Side-chain replacements in a minibinder for an HU protein

The starting design is a 68-residue, three-helix minibinder, modelled against helices and strands of an HU family DNA-binding protein from Faecalicoccus. All structures and outcomes here are computed predictions, and none has been measured.

Target sequence: MLTKKDLIEAVKDAQATTIADATVAVNTVLEEITKALSEGEKVSISDFGIFQITERAARKGINPMTKEEIDIPASKVVKFKPAKKLKDQIQ

Starting binder: MDEELVEILKENIEILKKAEGKPAAQKLGEKMERELERLVAEDSEEAEREIEASNTMAGVAIFLILNS

Computed backbone of the complex, before any changes:
């Protein structure tokens, strides 16, 4: 399973910093994105990409413990969409 | 399964894996790819939530590692 710790470790290594500094960086970015999205905004970073909420329709699911069908209500999903310029760099 | 989200995460994984001079990003992208394969095969509500979380983390990683 991928975790926030995995992300923090990657940032620490890439920026040649400490775990403490990388933790602050990761948490700060996550908190600001979460705050902006909760206020109904998009987080757009020029030539980089957009964090935005999309809606997922209500649907049926299976309770893994009971194996019974359940109703899953409509929900909101956070998606990061990379900019075309960023995707073009990696062709 | 949210197919759009899966495709977006695949795009973000490729960005990380192909980041020249950024071995930490490449390693993270490879791990995300392995986990995505597992999660798509699982095809559960929990797997979809992990994919969503992974996509958010990919965006943050790209921003912090590649945008500097």
């Amino acid at each position: 399973m991928l975790t926030k710790k995995d992300l923090i470790e990657a940032v620490k290594d890439a920026q040649a910093t400490t775990i403490a500094d990388a933790t602050v960086a990761v948490n700060t970015v996550l908190e600001e994105i979460t705050k902006a999205l909760s206020e109904g905004e998009k987080v757009s970073i020029s030539d980089f990409g957009i964090f935005q909420i999309t809606e997922r329709a209500a649907r049926k699911g299976i309770n893994p413990m009971t194996k019974e069908e359940i109703d899953i209500p409509a929900s909101k999903v956070v998606k990061f969409k990379p900019a075309k310029k960023l995707k073009d760099q990696i062709q | 399964m949210d197919e759009e989200l899966v495709e977006i995460l695949k795009e973000n994984i490729e960005i990380l894996k192909k980041a020249e001079g950024k071995p930490a990003a490449q390693k993270l992208g490879e791990k995300m790819e392995r986990e995505l394969e597992r999660l798509v095969a699982e095809d559960s509500e929990e797997a979809e939530r992990e994919i969503e979380a992974s996509n958010t983390m990919a965006g943050v990683a790209i921003f912090l590692i590649l945008n500097s």

Binder helix 1 runs along target K79 to P82 and reaches target L86 and I90, while helix 2 lies against the target's N-terminal region. Helix 3 hydrogen-bonds to a target strand through E52 and N55, then sets M57, V60, I62, F63, L64 and I65 against a hydrophobic surface that includes target L7, V11, V29 and F48. Each candidate carries binder replacements and is compared with the incumbent, the best design so far.

D2T/E52L is predicted to impair binding severely. In the starting design, binder D2 forms a salt bridge with target K79, while binder E52 rests on target V77 and hydrogen-bonds to the V78 backbone. The candidate has no reliable placement on the target. Losing two carboxylates beside a basic surface is a plausible cause, but their effects cannot be separated.

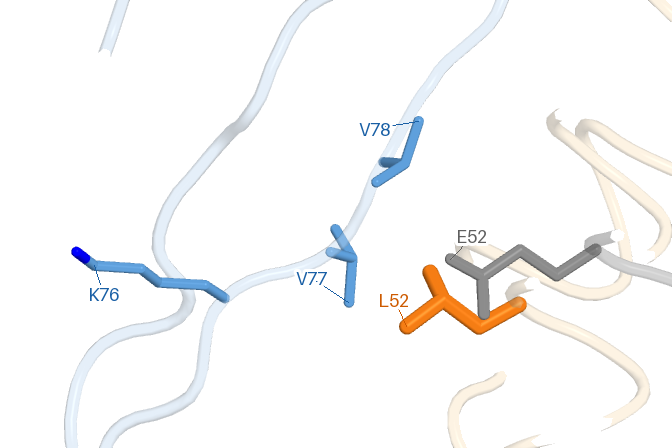
E52L near target K76, V77 and V78, with the old side chain gray, the new one orange and target residues blue. Each close-up shows one of several predicted models, with close polar atoms joined by dashes; a bond that most other predictions lack is treated as absent in the text.

I8L outperforms the starting design in silico and becomes the incumbent. Isoleucine at this helix 1 position contacts target K81, whereas leucine lies against both K79 and K81. The side chains are equal in size, so moving the branch farther from the backbone probably gives a better fit to the aliphatic stems of these lysines.

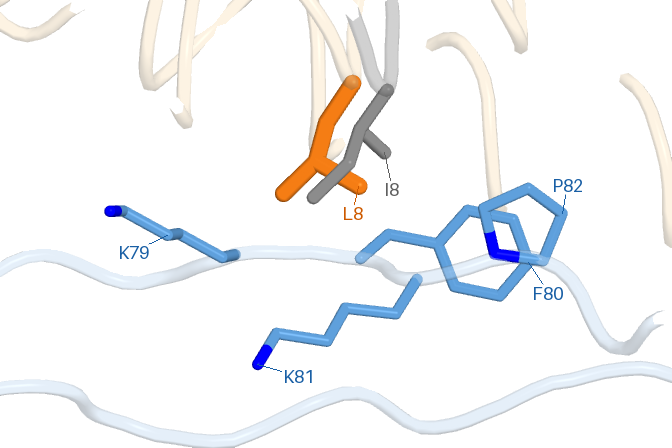
I8L beside target K79, F80, K81 and P82.

For E52R, the predicted effect is strongly negative. The incumbent's glutamate touches target V77 and V78 and hydrogen-bonds to the V78 backbone; with arginine, no dependable complex emerges. Arginine cannot stand in for a carboxylate as a hydrogen-bond acceptor, and nearby target R56 and K76 may repel it.

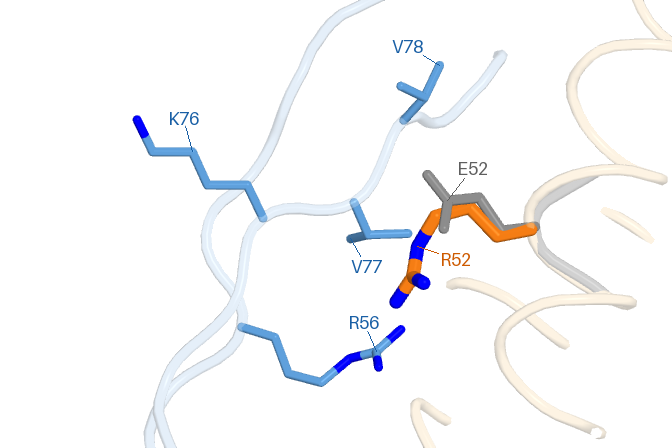
E52R laid onto the incumbent's pose, with target R56, K76, V77 and V78.

K18F/M57S/V60W/I65M underperforms by a wide margin in silico. Binder K18 only grazes the target, but M57 covers target L2, T3 and L7, V60 meets target L7, V29 and L30, and I65 meets target A10, V11 and A14. The candidate's position is uncertain. Serine may leave a gap and tryptophan may crowd the hydrophobic surface, though no single replacement can be blamed.

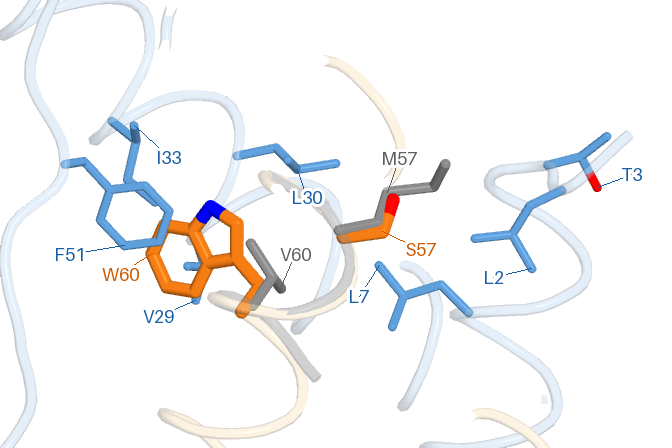
V60W and M57S overlaid on the incumbent's pose, near target L2, L7, V29 and L30.

K27R is predicted to be harmless but no help, and the incumbent stays. The helix 2 lysine has no lasting target contact, while arginine forms a salt bridge with target D13. An exposed ion pair often gains little over the same charges in water, which may explain the tie.

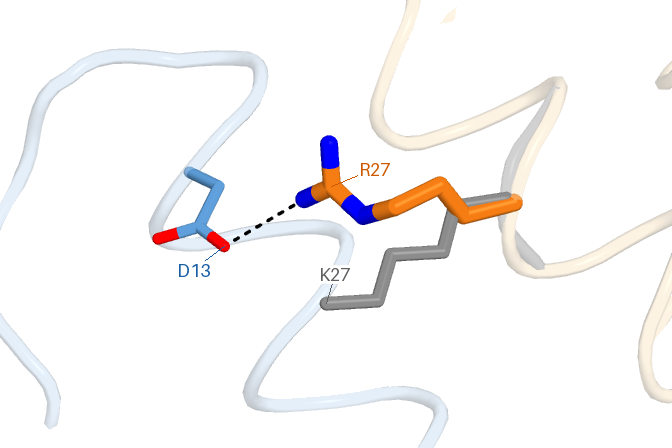
K27R and target D13.

E48A/E52V/I62W/S68H is predicted to be very harmful. In the incumbent, E48 pairs with target R56, E52 holds the target V78 backbone, I62 sits against target F48 and L86, and S68 hydrogen-bonds to target Q15. No trustworthy arrangement is found for the candidate. The lost acids and the bulky tryptophan are all reasonable suspects.

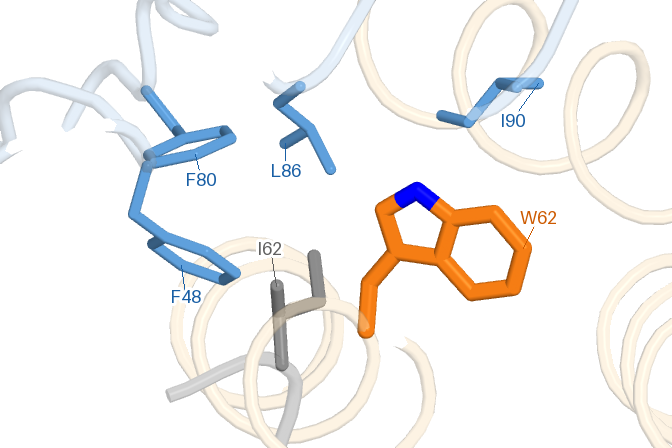
I62W among target F48, F80, L86 and I90.

R49K leaves predicted binding about the same and is not kept. Neither side chain at this helix 3 position engages the target steadily, and the positive charge is preserved, so the interface probably sees little difference.

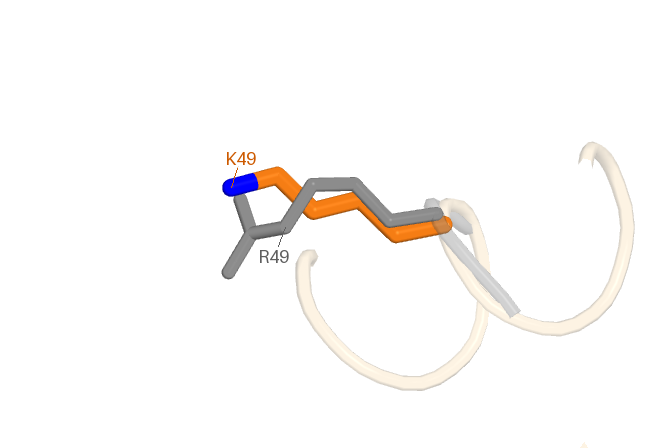
R49K, with no target residue close enough to draw.

The predicted effect of E35A is sharply negative. This helix 2 glutamate lies against target M1 and hydrogen-bonds to its backbone. Alanine has neither the reach nor the polar group to do the same, and this replacement alone leaves the binder without a well-defined placement. The glutamate may anchor the target's N-terminus.

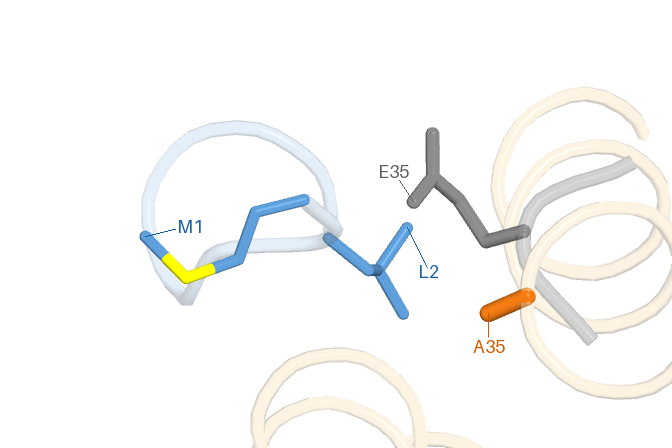
E35A superposed on the incumbent's pose, beside target M1 and L2.

E50K underperforms the incumbent in silico. Both glutamate and lysine at this helix 3 position touch target M1, so the contacts do not explain the loss. Added positive charge may be unwelcome near the target's N-terminus.

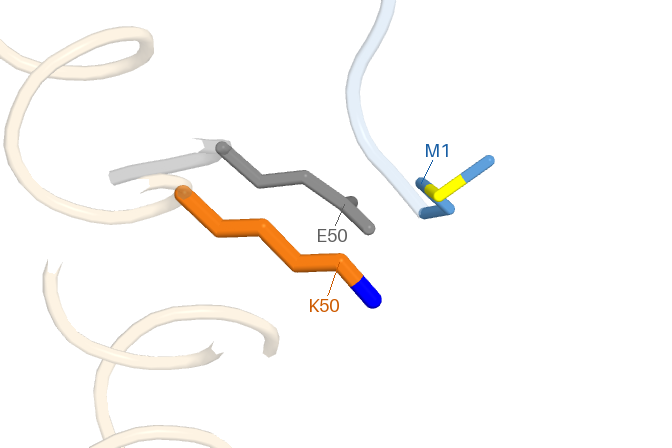
E50K next to target M1.

A19V/S54I is predicted to improve binding, and both replacements are carried forward. Binder loop position 19 has no steady target contact before or after. In helix 3, S54 only brushes target L2, whereas isoleucine settles against it. That hydrophobic contact is the likelier source of the gain, although neither replacement is tested alone. Elsewhere, binder K22 gains packing and a backbone hydrogen bond at target A14, and S68 rests on target Q15. Binder E50 eases away from target M1, and I65 from target A10 and V11.

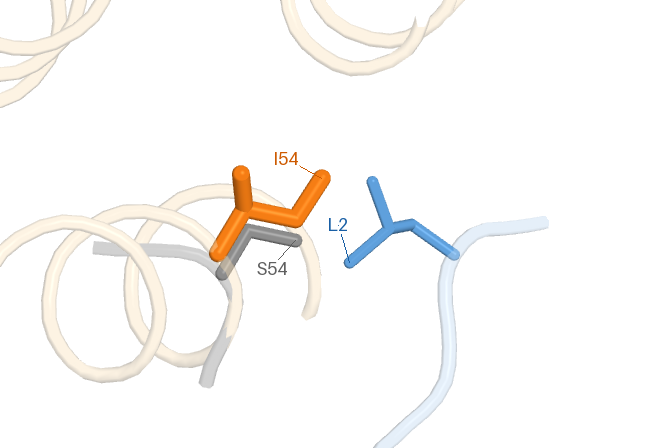
S54I next to target L2.

V19S/R38A/E50A/L64Y is predicted to impair binding greatly. Binder V19 has no stable target partner, and R38 and E50 only skim target M1. Binder L64, however, nestles among target V11, A25, V26 and V29, with its backbone hydrogen-bonded to target Q15. The candidate cannot be placed reliably, perhaps because tyrosine is too large and polar for that pocket, though the other replacements may contribute.

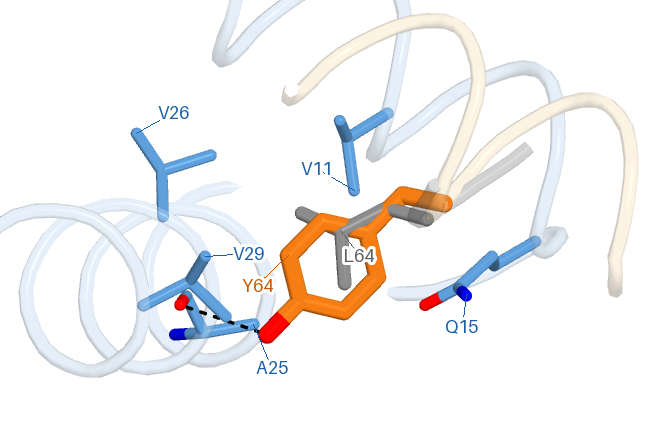
L64Y among target V11, Q15, A25, V26 and V29.

With E52T/L64K, the predicted effect is large and negative. Binder E52 normally holds the target strand at V78 while L64 fills its nonpolar pocket, and replacing both leaves no convincing complex. Threonine may be too short to reach the strand, and lysine would bring a charge among the target's valines. Either could account for the result.

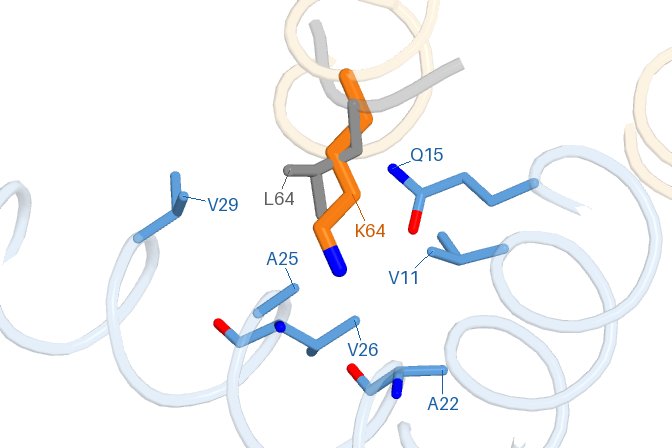
L64K laid onto the incumbent's pose, near target V11, A22, A25, V26 and V29.

K27R, now made on the incumbent carrying A19V/S54I, is neutral in silico and is not adopted. Arginine again forms a salt bridge to target D13 where lysine has no steady partner. On both backgrounds, an added contact brings no clear predicted benefit.

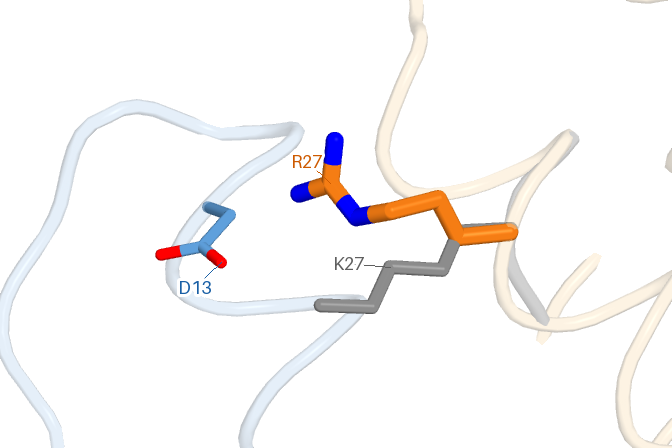
K27R alongside target D13.

E20D makes no appreciable difference to predicted binding, so the incumbent stands. The replacement shortens an acidic side chain in the loop after helix 1, and neither version keeps contact with the target.

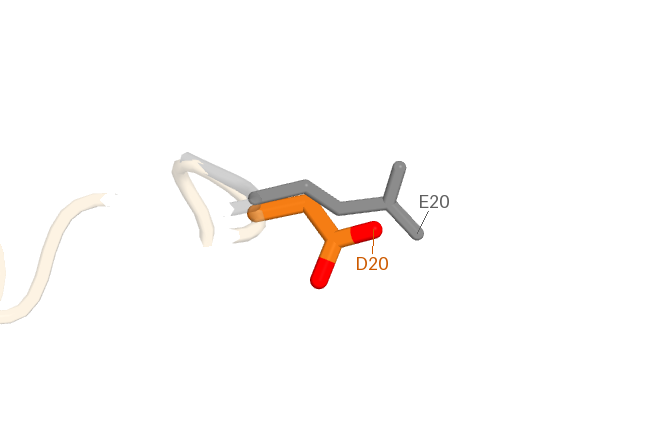
E20D, with no target residue near enough to show.

D2E/K18M/E35D/E45N falls far short of the incumbent in silico. Beforehand, binder D2 pairs with target K79, K18 leans on target I90, E35 holds the target M1 backbone, and E45 touches target I72. Afterwards, the binding geometry is unresolved. Aspartate may be too short to reach M1, which would agree with E35A, but this candidate does not isolate that effect.

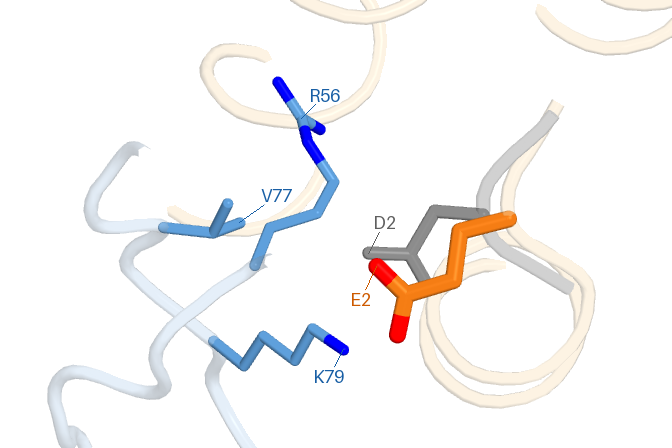
D2E overlaid on the incumbent's pose, with target R56, V77 and K79.

E20D/G21K/K22N/T56I is predicted to be helpful and becomes the incumbent. Binder positions 20 and 21 still lack steady target contacts, and N22 keeps the packing and backbone hydrogen bond that K22 makes at target A14. In helix 3, T56 is marginally in contact with target L30, F51 and V78, while isoleucine sits against V78. Exchanging a hydroxyl for hydrocarbon plausibly suits this nonpolar site, although the loop replacements may share the credit. The gain comes despite binder A24 leaving target A10 and binder E48 losing a salt bridge to target R59.

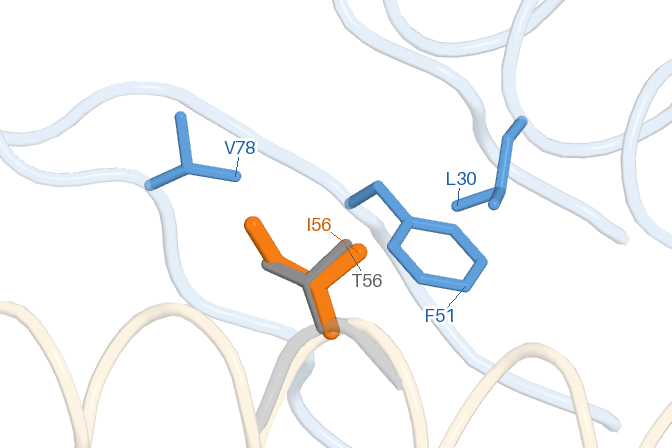
T56I among target L30, F51 and V78.

L8W/E14F/L64N/L66S is predicted to be highly harmful. Binder E14 and L66 are at the fringe of the interface, but L8 lies across target K79 and K81, and L64 occupies the pocket by target V11 and V29. The candidate has no credible bound position. Asparagine may serve that pocket poorly and tryptophan may overfill the space by the lysines, but the individual effects are unknown.

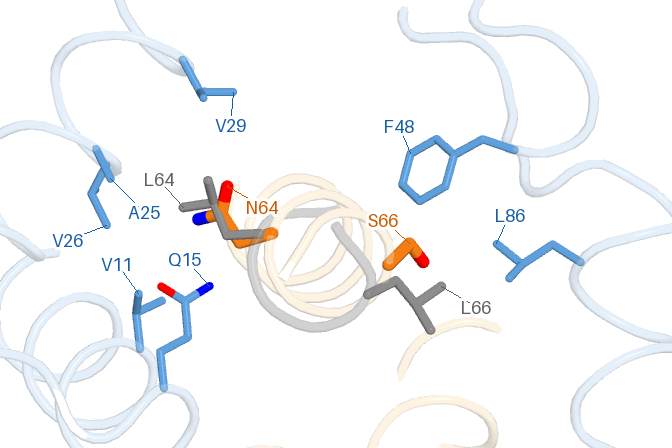
L64N and L66S superposed on the incumbent's pose, near target V11, V26, V29, F48 and L86.

G59I is predicted to impair binding drastically. This helix 3 glycine makes only glancing contact with target F48, F51 and F80, and with isoleucine the binder can no longer be placed with confidence. Although the neighbors are hydrophobic, there is probably no room for a branched side chain, and glycine may be what lets the helix approach so closely.

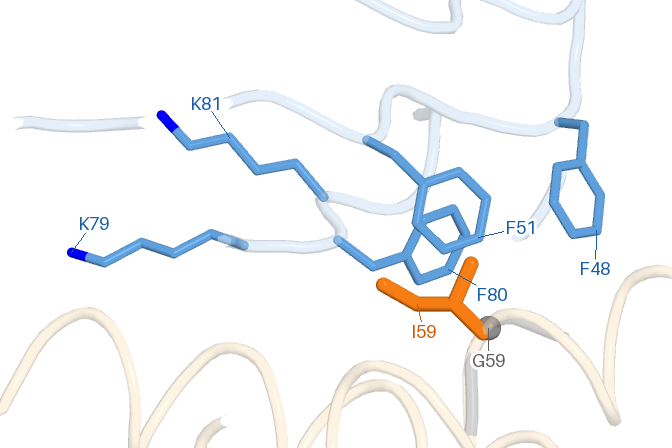
G59I laid onto the incumbent's pose, near target F48, F51 and F80.

The best design overall carries I8L/A19V/E20D/G21K/K22N/S54I/T56I. It far outperforms the starting design in silico, and its interface is predicted with confidence.

Final binder: MDEELVELLKENIEILKKVDKNPAAQKLGEKMERELERLVAEDSEEAEREIEAINIMAGVAIFLILNS

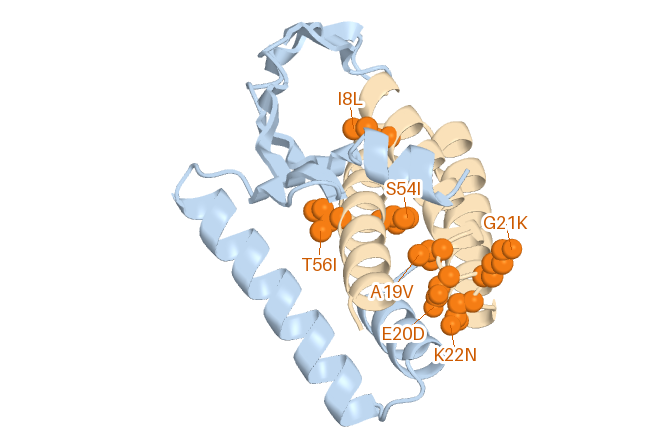
The whole final complex, with the target pale blue, the binder pale orange and side chains that differ from the start as orange spheres.

The predictions favor a hydrophobic face on binder helix 3, with I54 on target L2, I56 on target V78, M57 and V60 around target L7, I62 and F63 on target F48, and L64 among target V11, A25, V26 and V29. Both improving combinations put isoleucine in place of a small polar residue already at the edge of a nonpolar contact. On helix 1, leucine is preferred to isoleucine at position 8, against target K79 and K81.

Around that face, the predictions favor keeping polar side chains that reach the target backbone, most clearly glutamate at binder positions 35 and 52. Binder N12 and N55 also hydrogen-bond to the backbone, at target F80, but are untested. Acids at binder positions 2, 4, 45 and 48 complement target K79, R59 and R56.

Single replacements argue against isoleucine at binder position 59, alanine at 35, and positive charge at 50 or 52. With less certainty, combined replacements argue against tryptophan at 8, 60 or 62 and against polar or charged side chains at 57 or 64. Conservative changes away from the interface, and an extra salt bridge to target D13, are predicted to offer little.